Design review of a minibinder against an MBL fold metallo-hydrolase

The target was an MBL fold metallo-hydrolase: MTITFLGTGTSQGVPVIACDCAVCHSQDPKDQRLRTSILISTNEQNIVIDTGPDFRQQMLRENVQRLDAVVFTHEHKDHVAGMDDIRAFNFKQKEDMNVFATDRVQEAIKREFPYIFSENKYPGVPLVRLNTISNQPFDINGIEFTPIDVMHYKMPVYGFRIKDFSYITDCNYIPPKEKDKIRGTKVLVIDALRKEKHISHFNLEEAIALIKEMEVEQAYLIHISHLFGKYADEMPKLPDGIELAYDGLKLTI

The starting design was an 87-residue minibinder: SLAARQAALVARSMSLYDQILAALGDLDDLLLVDDGIPLVDSILSKSDDADDGGGEAGARRRRLRRLFREYTSVMDQLRAVDRAMSQ

The two are predicted to dock like this:
């Protein structure tokens, strides 16, 4: 199973538009962070978690030739805004795109993209098949996803466990019962917005504490703000087994 | 008991959520639509006695700062209680 980090940045991205800080003016490509999303490639299938505003650019950068499903963590704009561009795969694959989302996320998608769900569709609109998920394991063509029901401030958000891989973004609290779904994971991806606290995201200290509590040997930090610092400065400071992810990073699990 | 303390902290976090949304008014979308980093940084970077300006806008910023700090403290305590219960 290959995990590709399509984006590792906050809702603003890095650089932040019109920001003068040293991080936003960095020449290091690893300080250029599209909105958070991952590609899972396994069993000759490609599955994207979240279609943010950079979805088109992310698909082009990774030369994705086939997309088999989209899974949504939640309905924030930085995770859904790029969904219209799935139409490119409709044309190439001549089939509807399977989208996996909770009822609440489906309602938000229908409000944002009403033309996709109209009964009288024009040719060329995105073709979507909605698959409702809940806090129960679900299958995508033989690949089992176990939802991890976490909190983003007060909004419920789904992380996902797939075999030995756990992916959690946009999280500030994980209920104890949901932590049991993470135990024994080989690789954990978790949000770490910056060093200072934020009401809707883990900061660096909180993310490290969770990684150590879960006894994870290999962890990657995502949803990185320009306030975190430069990759080159901050990566060497992280504890053993904890890495700062970057756009285009690939993991084999 | 740790379980009773956990339940109280959860309930307090939910109450603080509602108070923060009410205090944000038209700005609540900054926390529901995206991460609201500039707003939160503006609120949390100042002490409680800092001059946030006068009038209704200044009073709102001071109230938000107190609410954000209280919410953060409740969540820290909740995470600590959860870890103690998992021992």
């Amino acid at each position: 199973m290959t995990i590709t980090f399509l984006g590792t940045g906050t809702s603003q991205g890095v650089p932040v538009i019109a920001c003068d800080c040293a991080v936003c003016h960095s020449q290091d490509p690893k300080d250029q962070r599209l909105r958070t999303s991952i590609l899972i490639s396994t069993n000759e299938q490609n599955i994207v978690i979240d279609t943010g505003p950079d979805f088109r650019q992310q698909m082009l950068r990774e030369n994705v030739q086939r997309l088999d499903a989209v899974v949504f963590t939640h309905e924030h704009k930085d995770h859904v805004a790029g969904m219209d561009d799935i139409r490119a795969f409709n044309f190439k694959q001549k089939e509807d795109m399977n989208v996996f989302a909770t009822d609440r996320v489906q309602e938000a998608i229908k409000r944002e993209f009403p033309y996709i769900f109209s009964e009288n569709k024009y040719p060329g609109v995105p073709l979507v098949r909605l698959n409702t998920i809940s806090n129960q394991p679900f299958d995508i063509n033989g690949i089992e996803f176990t939802p991890i029901d976490v909190m983003h401030y007060k909004m419920p958000v789904y992380g996902f466990r797939i075999k030995d891989f756990s992916y959690i973004t946009d999280c500030n609290y994980i209920p104890p019962k949901e932590k049991d779904k993470i135990r024994g994971t080989k690789v954990l991806v978790i949000d770490a917005l910056r060093k200072e606290k934020h009401i809707s995201h883990f900061n660096l200290e909180e993310a490290i504490a969770l990684i150590k509590e879960m006894e994870v040997e290999q962890a990657y930090l995502i949803h990185i703000s320009h306030l975190f610092g430069k990759y080159a400065d901050e990566m060497p400071k992280l504890p053993d087994g904890i890495e700062l992810a970057y756009d285009g990073l690939k993991l084999t699990i | 008991s740790l379980a009773a303390r956990q339940a109280a902290l959860v309930a307090r976090s939910m109450s603080l959520y509602d108070q923060i949304l009410a205090a944000l008014g038209d700005l609540d979308d900054l926390l529901l639509v995206d991460d609201g980093i500039p707003l939160v940084d503006s609120i949390l970077s100042k002490s409680d006695d800092a001059d946030d300006g006068g009038g209704e806008a200044g009073a709102r910023r001071r109230r938000l700062r107190r609410l954000f700090r209280e919410y953060t403290s409740v969540m820290d305590q909740l995470r600590a209680v959860d870890r103690a219960m998992s021992q």

All structures and effects on binding described here were computed, not measured.

The first round combined V40Y and R79Y, which reinforced the predicted interaction and were carried forward. On binder helix 3, Tyr40 kept valine's contact with target His198 and added Ile199. On helix 4, Arg79 had paired with target Glu206 but sat near the like-charged Lys197. Tyr79 preserved the hydrogen bond to the target's Asn172 backbone and lay against Asn172, Tyr173, Phe202 and Glu206. Broader packing and less repulsion may both have helped, though neither substitution was tested alone.

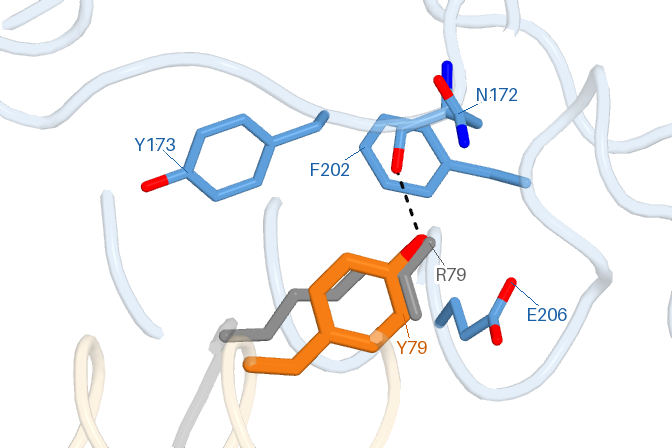
R79Y beside target Asn172, Tyr173, Phe202 and Glu206, with the old side chain gray, the new one orange and target residues blue. In every panel, a dashed line is a polar contact in that particular model; the text follows the consensus of the predictions, so the two can differ.

Next came F68Y and L78A on helix 4. Relative to the current lead, predicted affinity was sharply lowered, and both were dropped. Binder Phe68 had rested on target Ile199, and Leu78 on target Tyr173. The variant could not be placed reliably, so any cost from the added hydroxyl or the shortened side chain remained an inference.

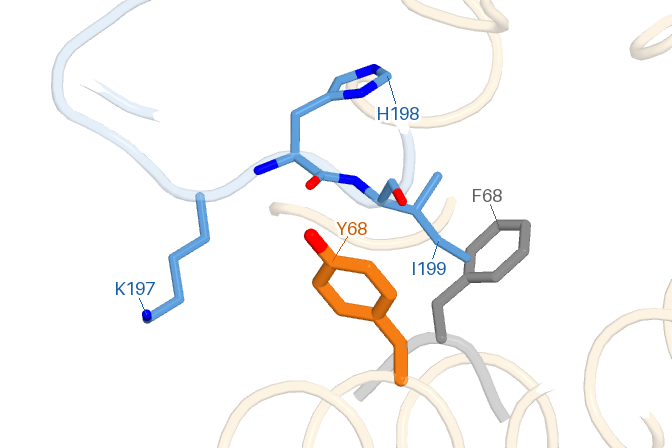
F68Y beside target Lys197, His198 and Ile199.

Modelled binding after D18E and D41V moved far downward, and the current lead stood. Binder Asp18 on helix 1 and Asp41 on helix 3 had formed salt bridges with target Lys154 and Arg194, respectively. No dependable pose emerged, but valine, which removed a charge, was a likelier culprit than glutamate, which kept one.

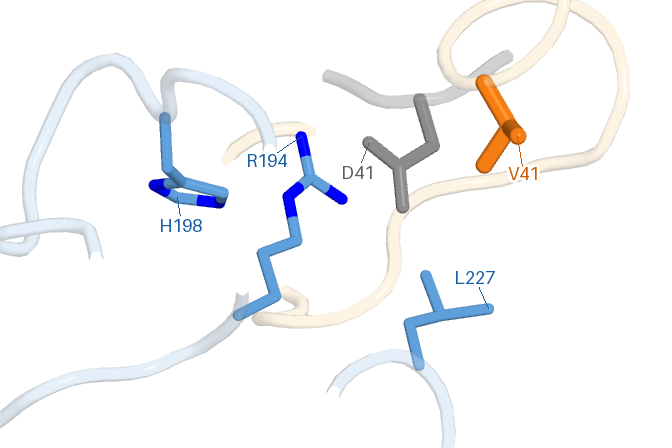
D41V beside target Arg194, His198 and Leu227.

With K46R and Y71M, the predicted interaction was essentially undisturbed, and neither was kept. Binder loop position 46 made no lasting contact in either form. On helix 4, Tyr71 had lain against target Tyr153 and Ile199 and hydrogen-bonded to Asn172, whereas methionine only grazed Ile199. The contacts did not explain why that loss cost so little.

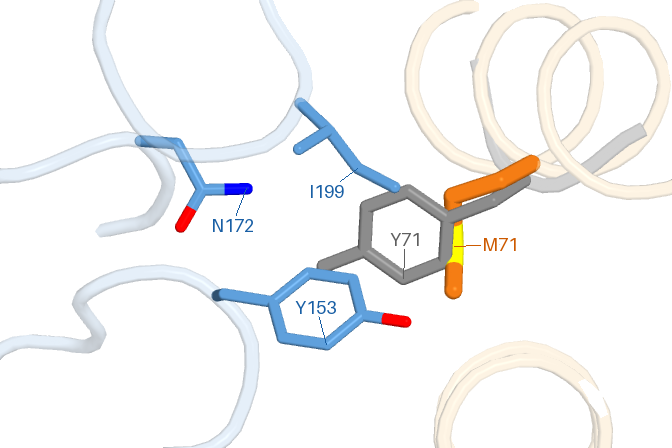
Y71M beside target Tyr153, Asn172 and Ile199.

The following round paired Q6R with I37D. Expected affinity fell far below that of the current lead, and the pair was discarded. Gln6 on binder helix 1 had hydrogen-bonded to target Tyr173, while Ile37 on helix 3 had nestled among target Thr10, Leu193 and His198. Burying a carboxylate there would probably be costly, but with no trustworthy pose, the arginine could not be cleared either.

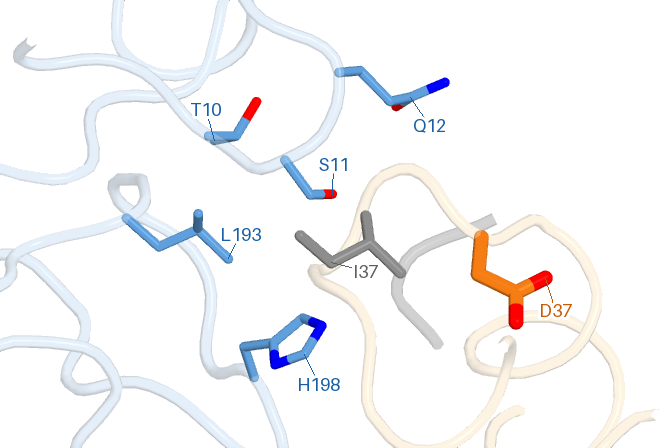
I37D beside target Thr10, Ser11, Gln12, Leu193 and His198.

Per the model, binding after T72W and D76Y dropped steeply, so neither was retained. Both helix 4 positions had engaged target Lys197, Thr72 by packing and Asp76 through a salt bridge. Two bulky rings may have crowded the lysine while removing its charge partner, although the variant's placement was too uncertain to tell.

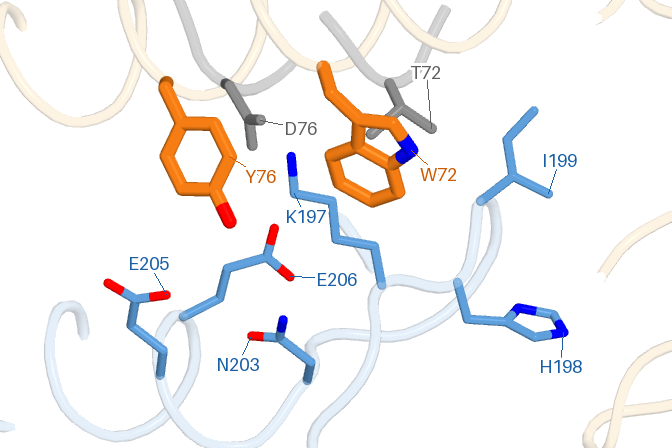
T72W and D76Y beside target Lys197, His198, Ile199 and Glu206.

Owing to Y17Q alone, the predicted interaction was reinforced, and this variant became the current lead. Tyr17 on binder helix 1 had leaned on target Tyr153 and Lys154. Glutamine kept both contacts and added hydrogen bonds with Tyr153, including one to its backbone, suggesting that a flexible amide suited this loop better than a ring. Elsewhere, binder Leu21 reached target Tyr153 and binder Leu31 reached target Ile199, while binder Val33 lost its backbone bond to target Lys77.

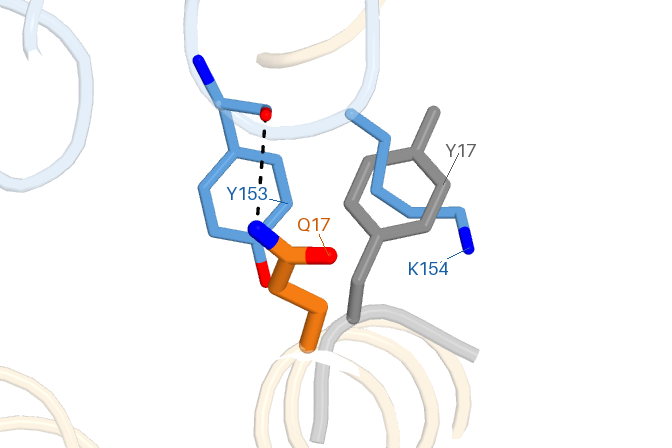
Y17Q beside target Tyr153 and Lys154.

M75L and Y79W were then tried on helix 4. Predicted affinity was greatly lowered, and the current lead stayed. Binder Met75 had covered target Tyr173, but leucine merely brushed Asn172. Trp79 lost tyrosine's packing and its bond to the target's Asn172 backbone, only skimming Lys179, Glu206, Leu210 and Glu213. Binder Gln6 also lost its bond to target Tyr173, so that whole patch appeared to loosen.

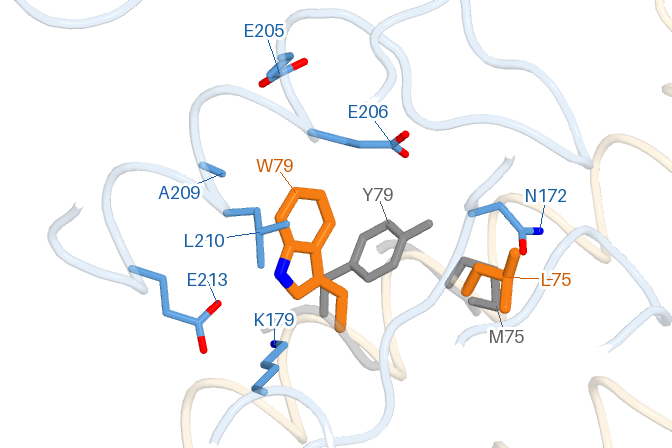
M75L and Y79W beside target Asn172, Lys179, Glu206, Leu210 and Glu213.

Computed binding after D28E moved neither up nor down appreciably, and the substitution was set aside. Neither acid at this helix 2 position held a steady contact with the target, so the extra methylene apparently had nothing to offer in this design.

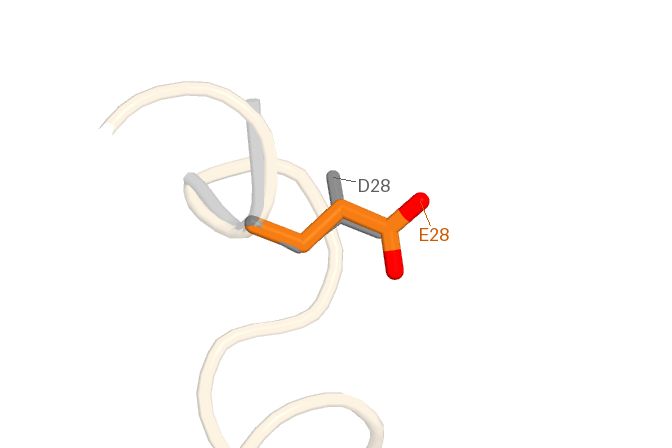
D28E, with no target residue close enough to be drawn.

V33L and D35P together left the predicted interaction about as it was, and were not adopted. In a binder loop, Val33 had grazed target His76 and Lys77, whereas leucine settled against His76 and Tyr153, its backbone bonding to Ser200. On helix 3, Pro35 exchanged aspartate's hydrogen bond to target Ser11 for packing against Leu193, His198 and His201. Contacts lost by binder Leu31, Leu32 and Ile37 may have offset the gains.

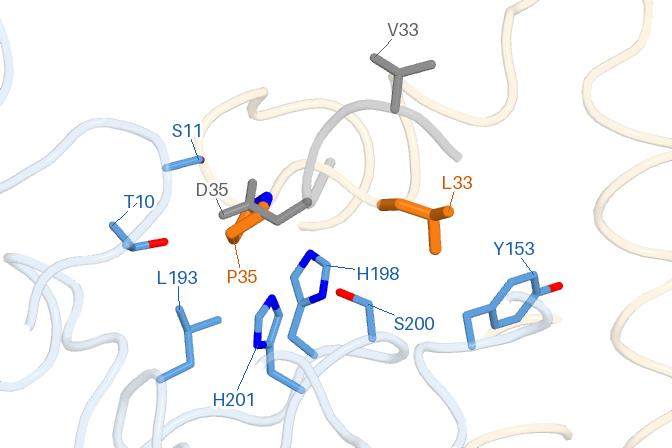
V33L and D35P near target Ser11, Tyr153, Leu193, His198, Ser200 and His201, with the old binder laid onto the new pose.

Another round brought Y40F and L78Y. Against the current lead, expected affinity was much reduced, and both were rejected. Binder Tyr40 had lain along target Lys197, His198 and Ile199, and Leu78 against target Tyr173. Without a credible pose, the missing hydroxyl at position 40 and the added bulk at 78 both remained possible causes.

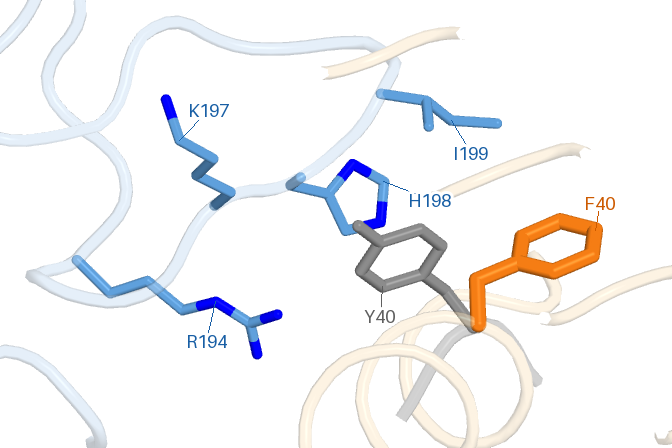
Y40F near target Arg194, Lys197, His198 and Ile199, with the variant laid onto the earlier design's pose.

In the model, binding after L21G and T72N moved upward, and both joined the current lead. On helix 1, glycine gave up leucine's packing against target Tyr153 and Lys154, while on helix 4, asparagine met target Lys197 as threonine had. Target Lys154 switched its salt bridge from binder Asp18 to Asp28. Removing the leucine may have made room for that pairing, but neither substitution was isolated.

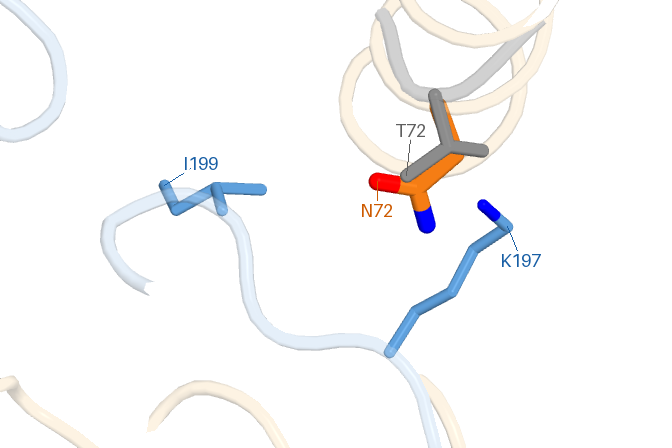
T72N beside target Lys197 and Ile199.

After V33E and G36K, the computed interaction was largely undisturbed, and the current lead was unchanged. Binder Val33 and Gly36 had made only glancing contact with target His76 and His198, respectively. Neither charged replacement found a stable partner, so little seemed to be lost or gained.

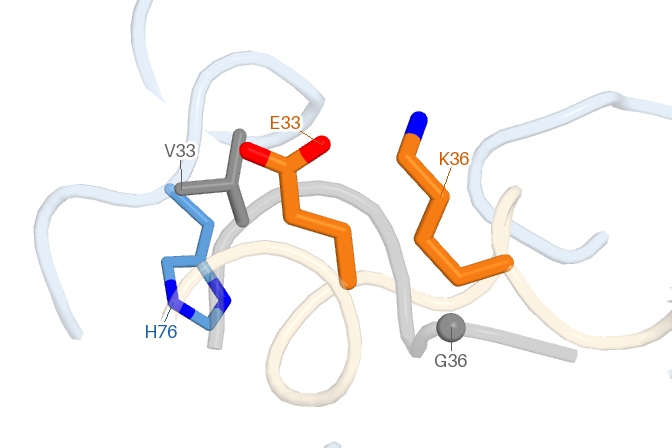
V33E and G36K near target His76.

D28E, L32Y and D35A arrived together. Relative to the current lead, predicted affinity was raised, and all three were kept. On helix 2, Glu28 retained the salt bridge to target Lys154, packed against it and Tyr153, and hydrogen-bonded to the latter. Binder Leu32 had touched target Lys154 and Met155, whereas the larger tyrosine spanned His76, His152, Tyr153 and Met155 and bonded to the Lys154 backbone. Binder Ala35 gave up hydrogen bonds to target Ser11, His198 and His201 but removed a negative charge near Asp170. Better loop coverage and reduced repulsion could each have contributed.

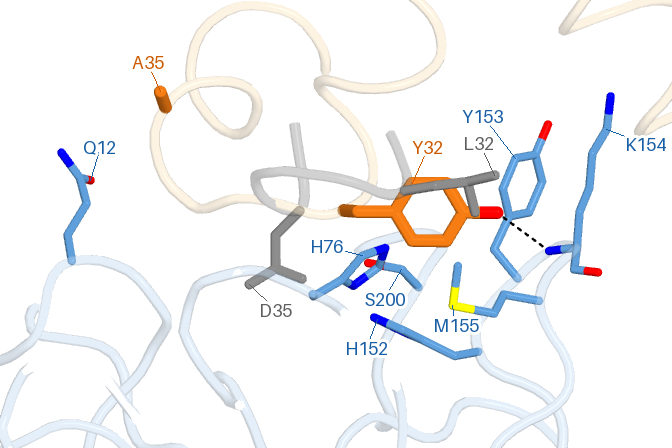
L32Y and D35A beside target Gln12, His76, His152, Tyr153, Lys154 and Met155.

Modelled binding after F68V and D76Y moved downward, and neither was carried on. Binder Val68 still reached target Ile199, but Tyr76 lost aspartate's salt bridge to target Lys197 and found no replacement. Binder Glu28 also let go of target Tyr153. The repeated setback with D76Y suggested that the bridge mattered, although this substitution was never tested alone.

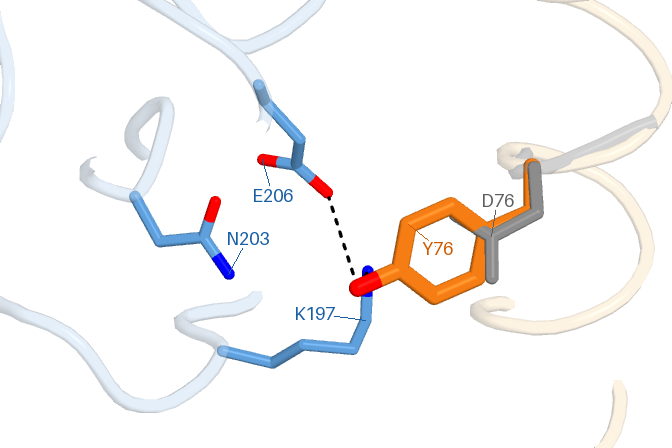
D76Y beside target Lys197, Asn203 and Glu206.

With V33D, the predicted interaction was again undisturbed, and valine was retained. Aspartate turned a faint contact between the binder loop and target Ser11 into a hydrogen bond, which perhaps only repaid the cost of drawing a charge out of water.

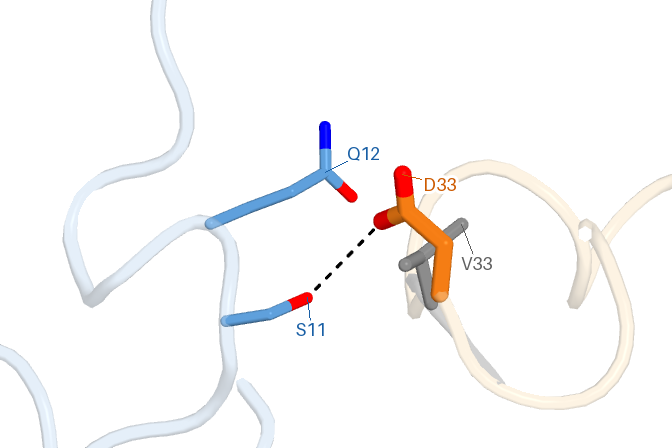
V33D beside target Ser11 and Gln12.

The best design overall carried Y17Q, L21G, D28E, L32Y, D35A, V40Y, T72N and R79Y. Its interface was confidently modelled, and its predicted binding ranked far above that of the start.

Its sequence was: SLAARQAALVARSMSLQDQIGAALGDLEDLLYVDAGIPLYDSILSKSDDADDGGGEAGARRRRLRRLFREYNSVMDQLYAVDRAMSQ

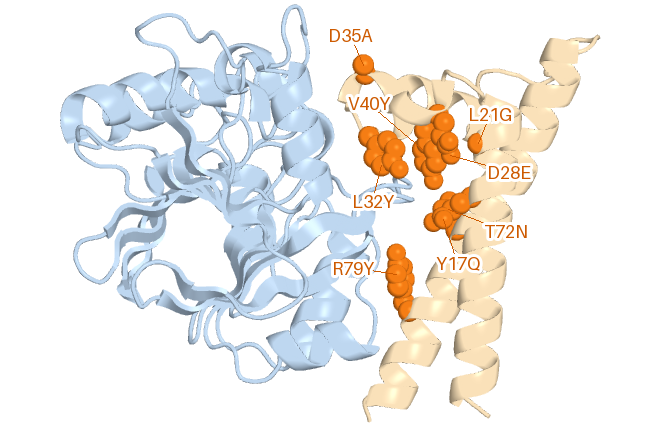
The whole final complex, with the target pale blue, the binder pale orange and side chains that differ from the start as orange spheres.

The predictions favored a binder that wrapped the target's Tyr153 and Lys154 with side chains able both to pack and to hydrogen-bond: glutamine at 17, glutamate at 28 and tyrosine at 32, supported by Leu31. Against target His198 and Ile199, they favored hydrophobic or aromatic residues at binder positions 37, 40 and 68, flanked by acids at 41 and 76 for target Arg194 and Lys197. Around target Tyr173, the preferred binder set was Met75, Leu78 and Tyr79, with hydrogen bonds from Gln6 and Asp82. Among the gains only Y17Q was isolated, so the others, including glycine at 21, asparagine at 72 and alanine at 35, were supported only in combination.

The changes to avoid, likewise inferred from paired substitutions, were a charge at binder position 37, loss of the acids at 41 or 76, tryptophan at 72 or 79, and replacement of Phe68, Met75 or Leu78. Binder positions 33, 35, 36, 46 and 71 tolerated what was tried, and extra contacts at 33 brought no predicted advantage.